# Fitting an antibody to a prolyl isomerase

A tyrosine sits among phenylalanines on this target, offering a hydrogen-bonding hydroxyl in an otherwise greasy pocket. The protein is a peptidyl-prolyl cis-trans isomerase from Actinomycetota, and the binder is an antibody Fv.

Target: MPVKKGDTVFVHYSGKLEDGMEFDSSEGRDPLAFEVGSGQVVLGFDEAVIGMEEGEKKDVTISPENGYGEYKQELMKDFSRSMLGTNQVTEGQTVQLQTPDDQVVSATVYKLSDDVVTFDFNHPLAGKTLCFEIELVGIK

Starting antibody: VH: EVQLQQSGPDLVKPGASVKISCKTSGYTGTFYIYHWVKQSHGKSLEWIGGIDFYFGDTSYNQKFKDKATMTVDKSSSTGYMELRSLTSEDSAVYYCTRSHGLIYNSLIFEYWGQGTLVTVSS VL: DIQMTQTTSSLSASLGDRVTITCSASQGISYKLNWYQQKPDGTVKLLIYYTDTLASGVPSRFSGSGSGTDYSLTISNLEPEDIATYYCQQGKSSPPTFGGGTKLEIK

This is the structural model for those sequences.
Amino acid sequence: MPVKKGDTVFVHYSGKLEDGMEFDSSEGRDPLAFEVGSGQVVLGFDEAVIGMEEGEKKDVTISPENGYGEYKQELMKDFSRSMLGTNQVTEGQTVQLQTPDDQVVSATVYKLSDDVVTFDFNHPLAGKTLCFEIELVGIK
Amino acid sequence: EVQLQQSGPDLVKPGASVKISCKTSGYTGTFYIYHWVKQSHGKSLEWIGGIDFYFGDTSYNQKFKDKATMTVDKSSSTGYMELRSLTSEDSAVYYCTRSHGLIYNSLIFEYWGQGTLVTVSS
Amino acid sequence: DIQMTQTTSSLSASLGDRVTITCSASQGISYKLNWYQQKPDGTVKLLIYYTDTLASGVPSRFSGSGSGTDYSLTISNLEPEDIATYYCQQGKSSPPTFGGGTKLEIK
């Protein structure tokens, strides 16, 4: 029976960005299990498995709208470099920042200058087109 | 074979902090979540939180949000958890464990470290 | 939070026995129930995920079943290496929560 909303599916997958960089894979692991249409995975992945039959392999391209959303420039924020103290950071590094209410948030160091550090608070895959290979291993 | 190797054991004084490491070996991929789990003597397992290894995104059990801080070091394939303001109630075995990466909100703990005994003594 | 209950904290059985360990949730968890084995030396491994799917390398004498709030782990032919404490864990909602464990001993 083809996959429908509400089914639990078991899949193998690999996910790559448009430039070929792999960002996720089930290779060497047990298959990923999820309920279709439950919001456990991004919308584009959920939609891609509907209608698949057991053993089927499918390539899908997922736009940001159906993935992790659009990139938001307002989440790119400048701070004084003095907030780093003596800590050494490099551009592209993910850091953990404590907010005034003791929440921990992640950000990427986007740019360093002598006086300013720019943090990017977007989800790492925001604005990215996602290219998946999906193999349906089973339906329960 | 994937292995998670934890630091410790640790003997610490009340009010201090401790930082536990968890190093992955036998795996070349980068997309997984480190989780930390507490086991107090004579009690069940409690999930502390999870941190995405590649992206650094965190999720904390509300009970531990003021106690624990998780970080990762991608260059050494190592996750860390720091426990602060230690009291005798923090004496426990702490496990690191791993799940799938971000595309699935996986709460299936596939691989486990050997555990780290933390003892807080006056 | 979803509470997980293993009402049997300790269980004795003979080698070769069929053993069943039960676990209940405070609300429906839609098969998102995992089982872990903790050996006496403290090592932990995943046995079963999503109610009845065996993790890689787990012997076929282990099986899982259940639905809704009620789940079980069965060992069909108890062996000496099965001396351990068994924990259920729900993965339906955050925070994931564990049962209190069932310690299995050989008579």

Every structure and outcome here is a computed estimate, plausible but never measured. Antibody residues carry HC or LC for heavy or light chain, and unprefixed residues belong to the target. Numbering is sequential along each chain. Each mutant is built on, and compared with, the best so far: the working design.

## The aromatic pocket and its surroundings

Introduced into the starting antibody, HC Gly101→Glu and HC Ile103→Lys produce a predicted loss in binding. In CDR-H3, the glycine grazes Asp24 and Arg29, while the isoleucine rests against Tyr13, Asp24, Phe45 and Phe132. Burying a charge among those rings is probably costly, but the mutant's pose is too uncertain to tell. Both edits are dropped.

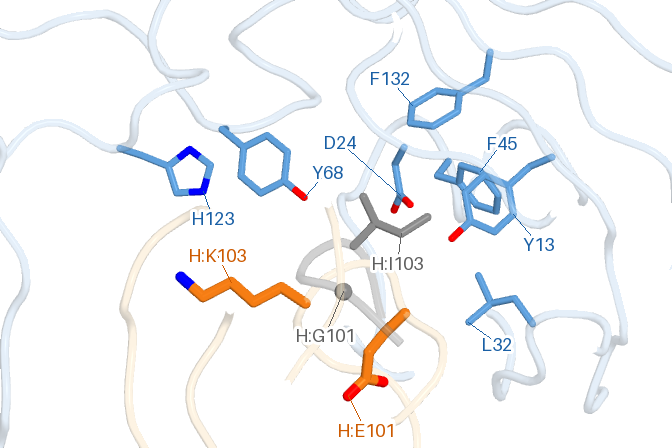
HC Gly101→Glu and HC Ile103→Lys, with old side chains gray, new ones orange, and target residues including Tyr13, Asp24 and Phe45 blue. These views use one predicted model apiece and draw its polar contacts as dashes; the discussion ignores those that don't recur across predictions.

When you put HC Tyr54→Leu and HC Ile103→Val into the binder, predicted affinity rises sharply. The CDR-H2 tyrosine only brushes Met21, whereas leucine finds nonpolar partners in Pro124 and Leu125. Valine lies against Leu32, Phe34 and Gln40, away from the isoleucine's old site, and HC Phe55 gains a backbone hydrogen bond to Ser106. The antibody seems to reseat itself, though neither edit can take sole credit. This becomes the working design.

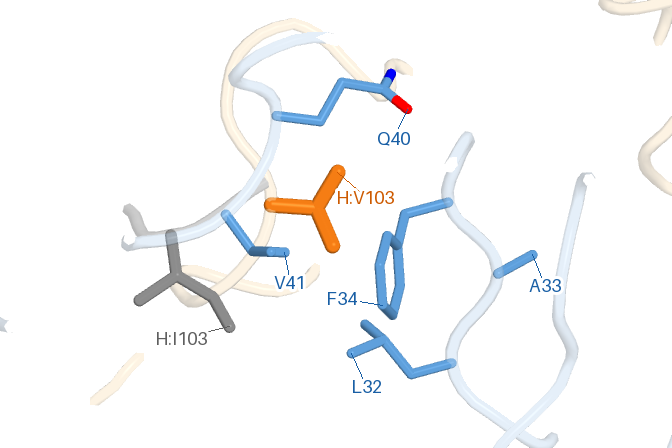
HC Ile103→Val near target Leu32, Phe34 and Gln40, with the old binder laid onto the new pose.

Following HC Gly29→Ser and LC Thr53→Trp, the antibody is predicted to bind more strongly. Where glycine hardly reaches Phe23, serine hydrogen-bonds to that residue's backbone and to Asp24. In CDR-L2, threonine meets only Phe10, while the broad tryptophan ring also covers Pro31, Val137, Gly138 and Lys140. Either gain could matter, and both edits are kept.

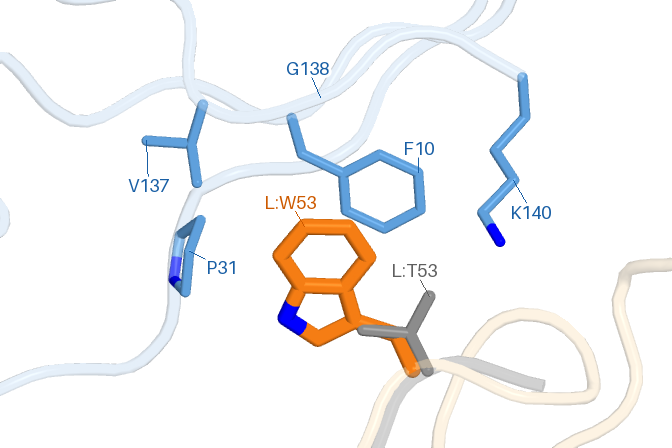
LC Thr53→Trp with target Phe10, Pro31, Val137, Gly138 and Lys140.

There is reason to expect that HC Phe55→Ser with HC Leu102→Arg makes binding weaker. Serine gives up the ring's packing around Ser106 and Pro124. Leucine occupies the pocket formed by Tyr13, Leu32, Phe45 and Phe132. Arginine loses Phe45 but gains a salt bridge to Asp24 and a hydrogen bond to Tyr68, which may not repay the cost of burying its charge. Neither edit stays.

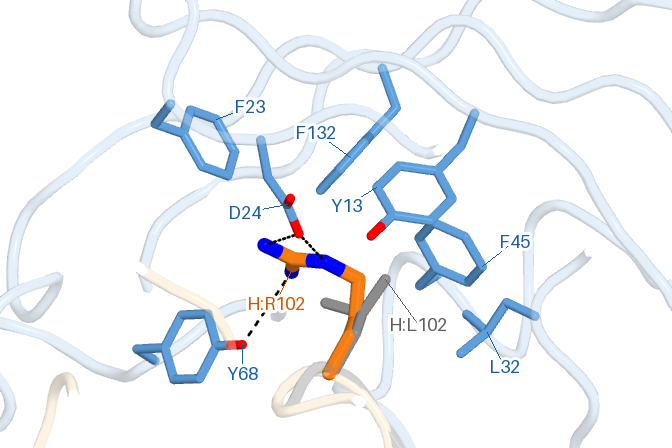
HC Leu102→Arg with target Tyr13, Asp24, Phe45 and Tyr68.

## The pocket's rim

When HC Tyr104→Ser and LC Trp53→Tyr are modeled, the complex is about as stable as before. Serine preserves the backbone-to-backbone bond with Gln40 and trades packing there for another hydrogen bond. The smaller light-chain ring retains only Phe10 and Pro31. The edits may be harmless or may offset each other, and the working design stands.

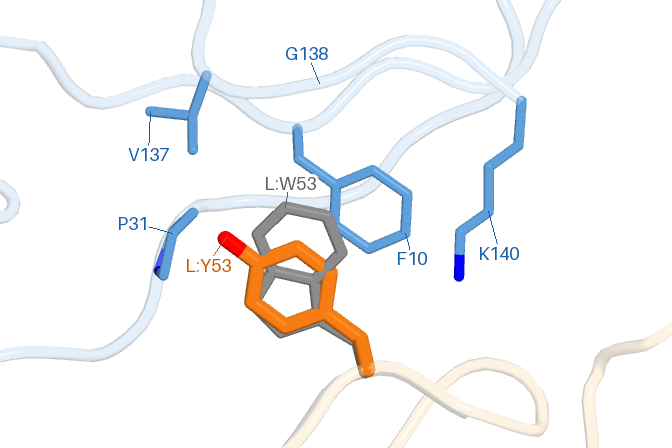
LC Trp53→Tyr with target Phe10, Pro31 and Val137.

For the binder carrying HC His100→Leu and LC Ala55→Lys, predicted association is disfavored. Leucine touches Arg29 and Leu32 but cannot make histidine's hydrogen bonds to Tyr13 and Arg29. Lysine turns a glancing contact with Asp30 into a salt bridge, apparently too little compensation. The pair is discarded.

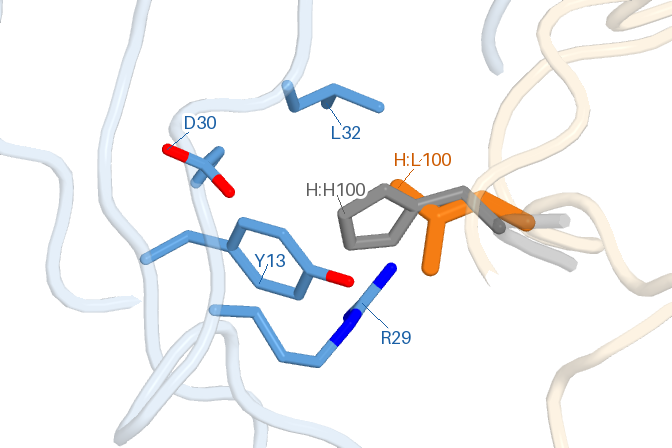
HC His100→Leu with target Tyr13, Arg29, Asp30 and Leu32.

Introduced into the working design, HC Leu54→Phe and HC His100→Tyr produce no net change in predicted binding. Phenylalanine reaches Pro124 and Leu125, where leucine at this stage holds only Pro124. Tyrosine loses histidine's hydrogen bonds but makes one to the Asp30 backbone and packs more widely, perhaps an even trade. Neither is adopted.

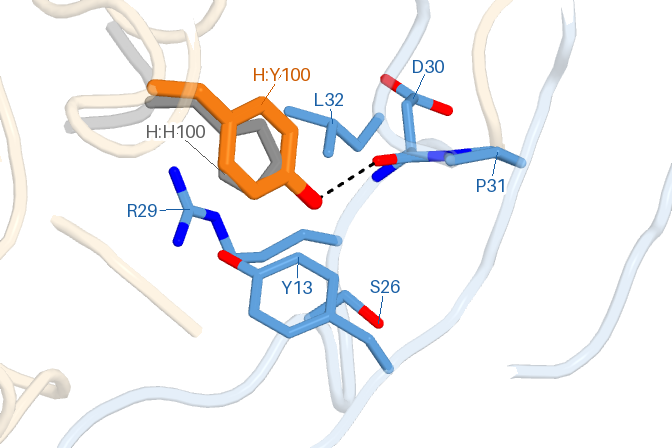
HC His100→Tyr with target Tyr13, Ser26, Arg29 and Asp30.

When you put HC Phe31→Leu and HC His100→Asn into the binder, computed affinity rises. The CDR-H1 leucine keeps Phe23 and Asp24 but releases Tyr68 and Leu125, and HC Leu54 picks up the latter. Asparagine retains the Tyr13 hydrogen bond and the Leu32 contact. Smaller side chains may let the loops settle better, though the contacts alone don't explain the gain. Both edits join the working design.

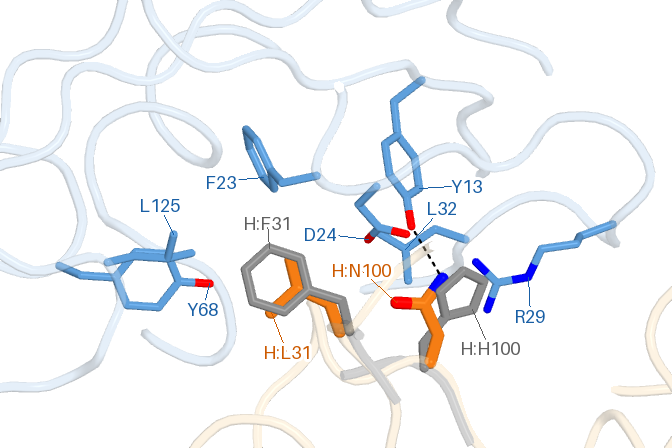
HC Phe31→Leu and HC His100→Asn with target Tyr13, Phe23, Asp24 and Leu32.

Following HC Leu54→Phe and LC Asp52→Glu, the antibody is expected to bind more weakly. Both positions keep their partners: Pro124 and Leu125 for the first, a Lys140 salt bridge for the second. However, HC Phe55 shifts its packing from Ser106 and Asn122 to Tyr68, and HC Gly56 loses its backbone bond to Gln96. The larger ring may disturb CDR-H2, but it is tolerated alongside HC Tyr100, so glutamate could also be responsible. Both are dropped.

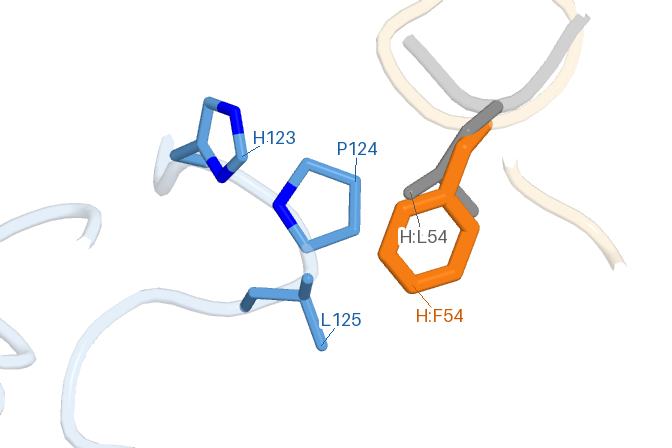
HC Leu54→Phe with target His123, Pro124 and Leu125.

## The tip of CDR-H3

There is reason to expect that HC Leu102→Val with HC Val103→Trp makes binding far weaker. The shortened side chain abandons all four of leucine's pocket partners and meets Tyr68 instead. Tryptophan exchanges its predecessor's Leu32 contact for Val41, Phe45 and Phe132, leaving neither position against Tyr13 or Leu32. Bulk next door seems a poor substitute for a well-seated leucine, and the mutant is set aside.

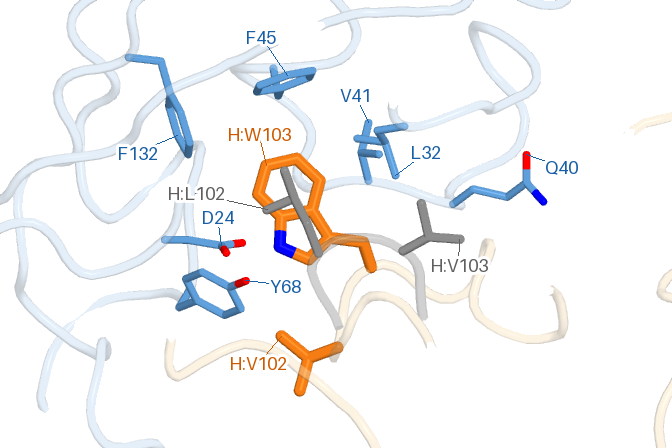
HC Leu102→Val and HC Val103→Trp with target Leu32, Phe45, Tyr68 and Phe132.

## The outer contacts

When LC Thr51→Ala and LC Gly91→Ala are modeled, the stability of the complex is essentially unaffected. Neither position steadily touches the target, before or after. Lys140 loses contact with LC Trp53 but gains a hydrogen bond from the LC Tyr50 backbone. The working design is unchanged.

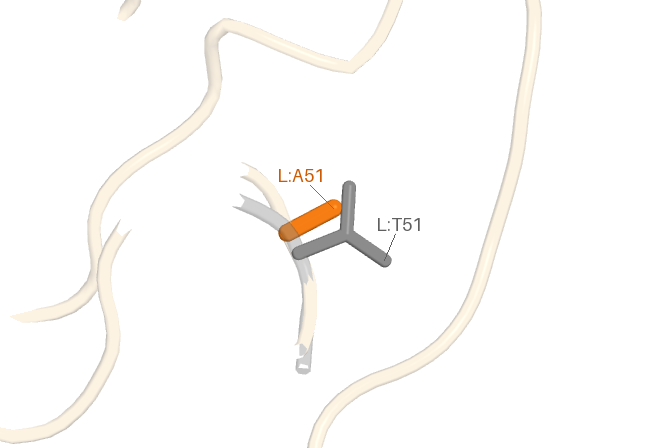
LC Thr51→Ala, with no target residue close enough to draw.

For the binder carrying HC Tyr27→Ser and HC Ile51→Tyr, predicted association is on par with the working design. Serine forfeits hydrogen bonds to Asp24 and Arg29, while the new tyrosine merely skims Thr94 and Gln96 from a position previously out of contact. Those bonds may be worth little because water can replace them. Neither edit is kept.

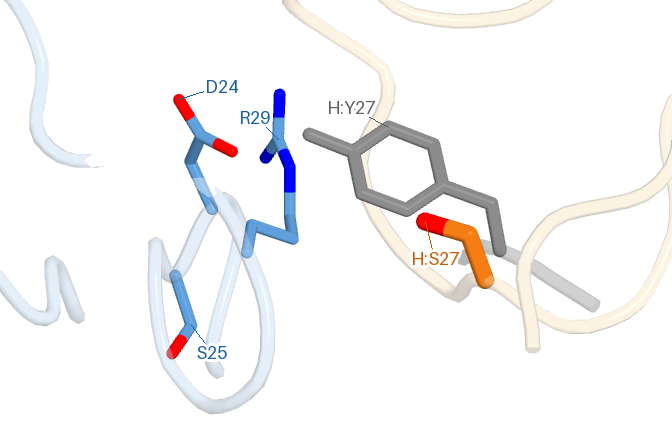
HC Tyr27→Ser with target Asp24, Ser25 and Arg29.

Introduced together, HC Phe55→Ser and HC Glu110→Gln produce no net change in predicted binding. Serine sheds the ring's packing but keeps the backbone bond to Ser106. Glutamine removes both a salt bridge to Arg29 and a likely repulsion from Asp30, which may cancel. Neither is carried forward, but the result points toward HC Arg102 as the liability in the earlier pairing.

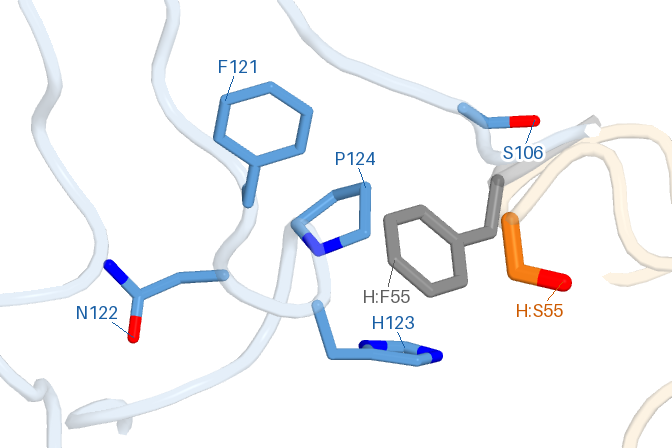
HC Phe55→Ser with target Ser106, Asn122, His123 and Pro124.

When you put LC Tyr49→Arg and LC Asp52→Met into the binder, predicted affinity falls. At the framework position, arginine keeps Phe10 and the bond to the Pro31 backbone but loses Asp30 and Ala33. Methionine touches Lys140 without pairing with its charge, and LC Tyr50 loses its hydrogen bond to Thr8. Any of these losses could contribute, and both edits are dropped.

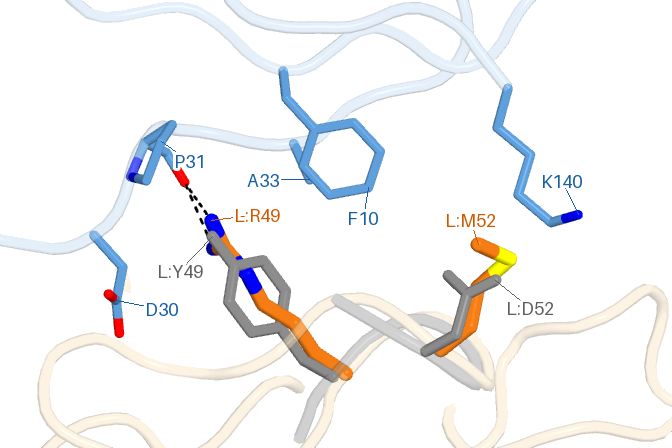
LC Tyr49→Arg and LC Asp52→Met with target Phe10, Pro31 and Lys140.

## Across the heavy-chain loops

Following HC Leu102→Met and HC Val103→Ile, the antibody is predicted to bind about as strongly as before. Flexible, nonpolar methionine reaches the same four pocket residues as leucine. Isoleucine adds Phe34 and Gln40 to valine's Leu32, while LC Lys32 loses its salt bridge to Glu35. These conservative edits appear tolerated, but are not adopted.

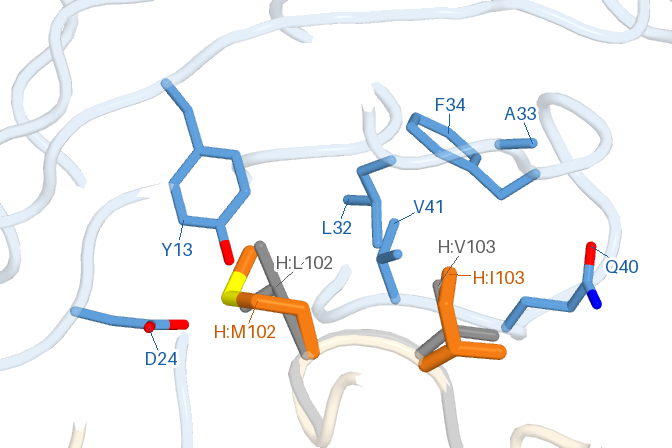
HC Leu102→Met and HC Val103→Ile with target Tyr13, Leu32, Phe34 and Gln40.

There is reason to expect that HC Tyr27→His with HC Glu110→Val makes binding neither stronger nor weaker. Histidine still leans on Arg29 but lacks tyrosine's hydrogen bonds. Valine, like glutamine, removes both the attraction to Arg29 and the like charge beside Asp30. Both positions again look permissive, and the working design stands.

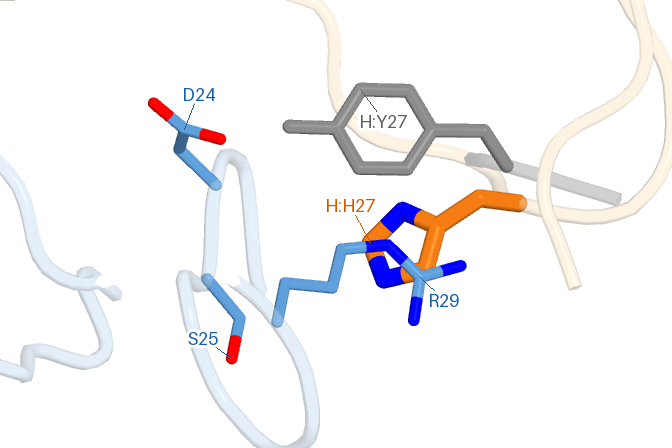
HC Tyr27→His with target Asp24, Ser25 and Arg29.

When HC Phe55→Ser and LC Gly91→Ala are modeled, the complex is about equally stable. Alanine remains out of steady contact. The ring's packing disappears, as does the HC Asp57 bond to Ser106, yet serine keeps its own backbone bond to that residue. This suggests the main chain matters more here than the ring. Neither edit is kept.

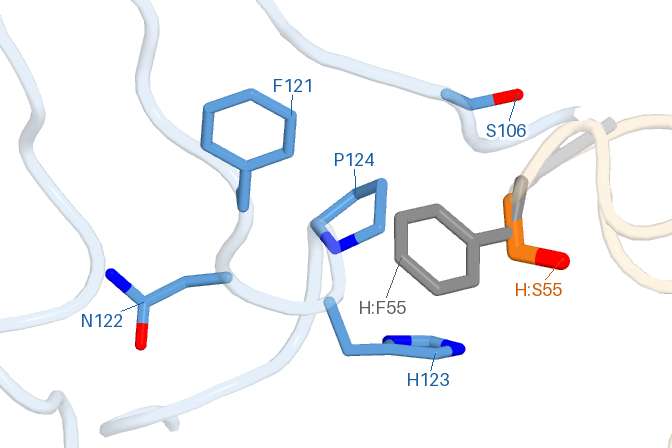
HC Phe55→Ser beside target Ser106 and Phe121 through Pro124.

## The whole interface

The best design carries HC Gly29→Ser, HC Phe31→Leu, HC Tyr54→Leu, HC His100→Asn, HC Ile103→Val and LC Thr53→Trp. It is predicted to bind far better than the start, with a confidently modeled interface.

Final antibody: VH: EVQLQQSGPDLVKPGASVKISCKTSGYTSTLYIYHWVKQSHGKSLEWIGGIDFLFGDTSYNQKFKDKATMTVDKSSSTGYMELRSLTSEDSAVYYCTRSNGLVYNSLIFEYWGQGTLVTVSS VL: DIQMTQTTSSLSASLGDRVTITCSASQGISYKLNWYQQKPDGTVKLLIYYTDWLASGVPSRFSGSGSGTDYSLTISNLEPEDIATYYCQQGKSSPPTFGGGTKLEIK

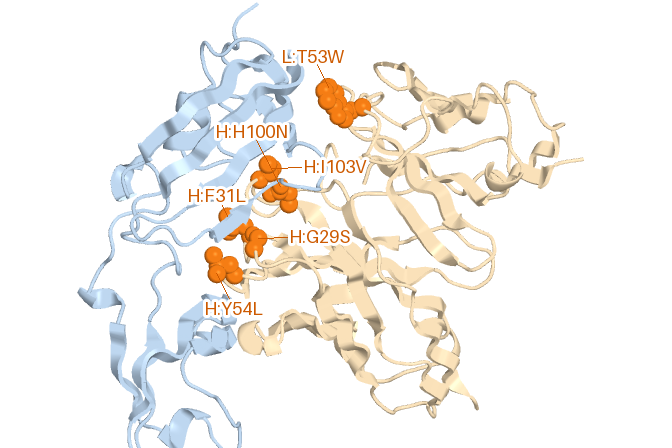
The final complex, with the target pale blue, the binder pale orange and side chains that differ from the start as orange spheres.

Because edits come in pairs, preferences at single positions are inferences. At the center, the predictions favor leucine or methionine at HC 102 to fill the aromatic pocket, with valine or isoleucine at HC 103. They favor a hydrogen-bonding side chain at HC 100, where the best design uses asparagine to reach Tyr13.

Around that core, they favor HC Leu54 against Pro124 and Leu125, HC Ser29 and HC Leu31 beside Phe23 and Asp24, and a CDR-H2 backbone bonded to Gln96 and Ser106. The light chain fares best with aromatics at LC 49 and LC 53 over Phe10, and LC Asp52 paired with Lys140. The side chains at HC 27, HC 55 and HC 110 look negotiable.

The predictions argue against charges at the CDR-H3 tip, moving bulk from HC 102 to HC 103, and a purely nonpolar HC 100. A new salt bridge is no guarantee of better predicted binding when contacts in the pocket are lost.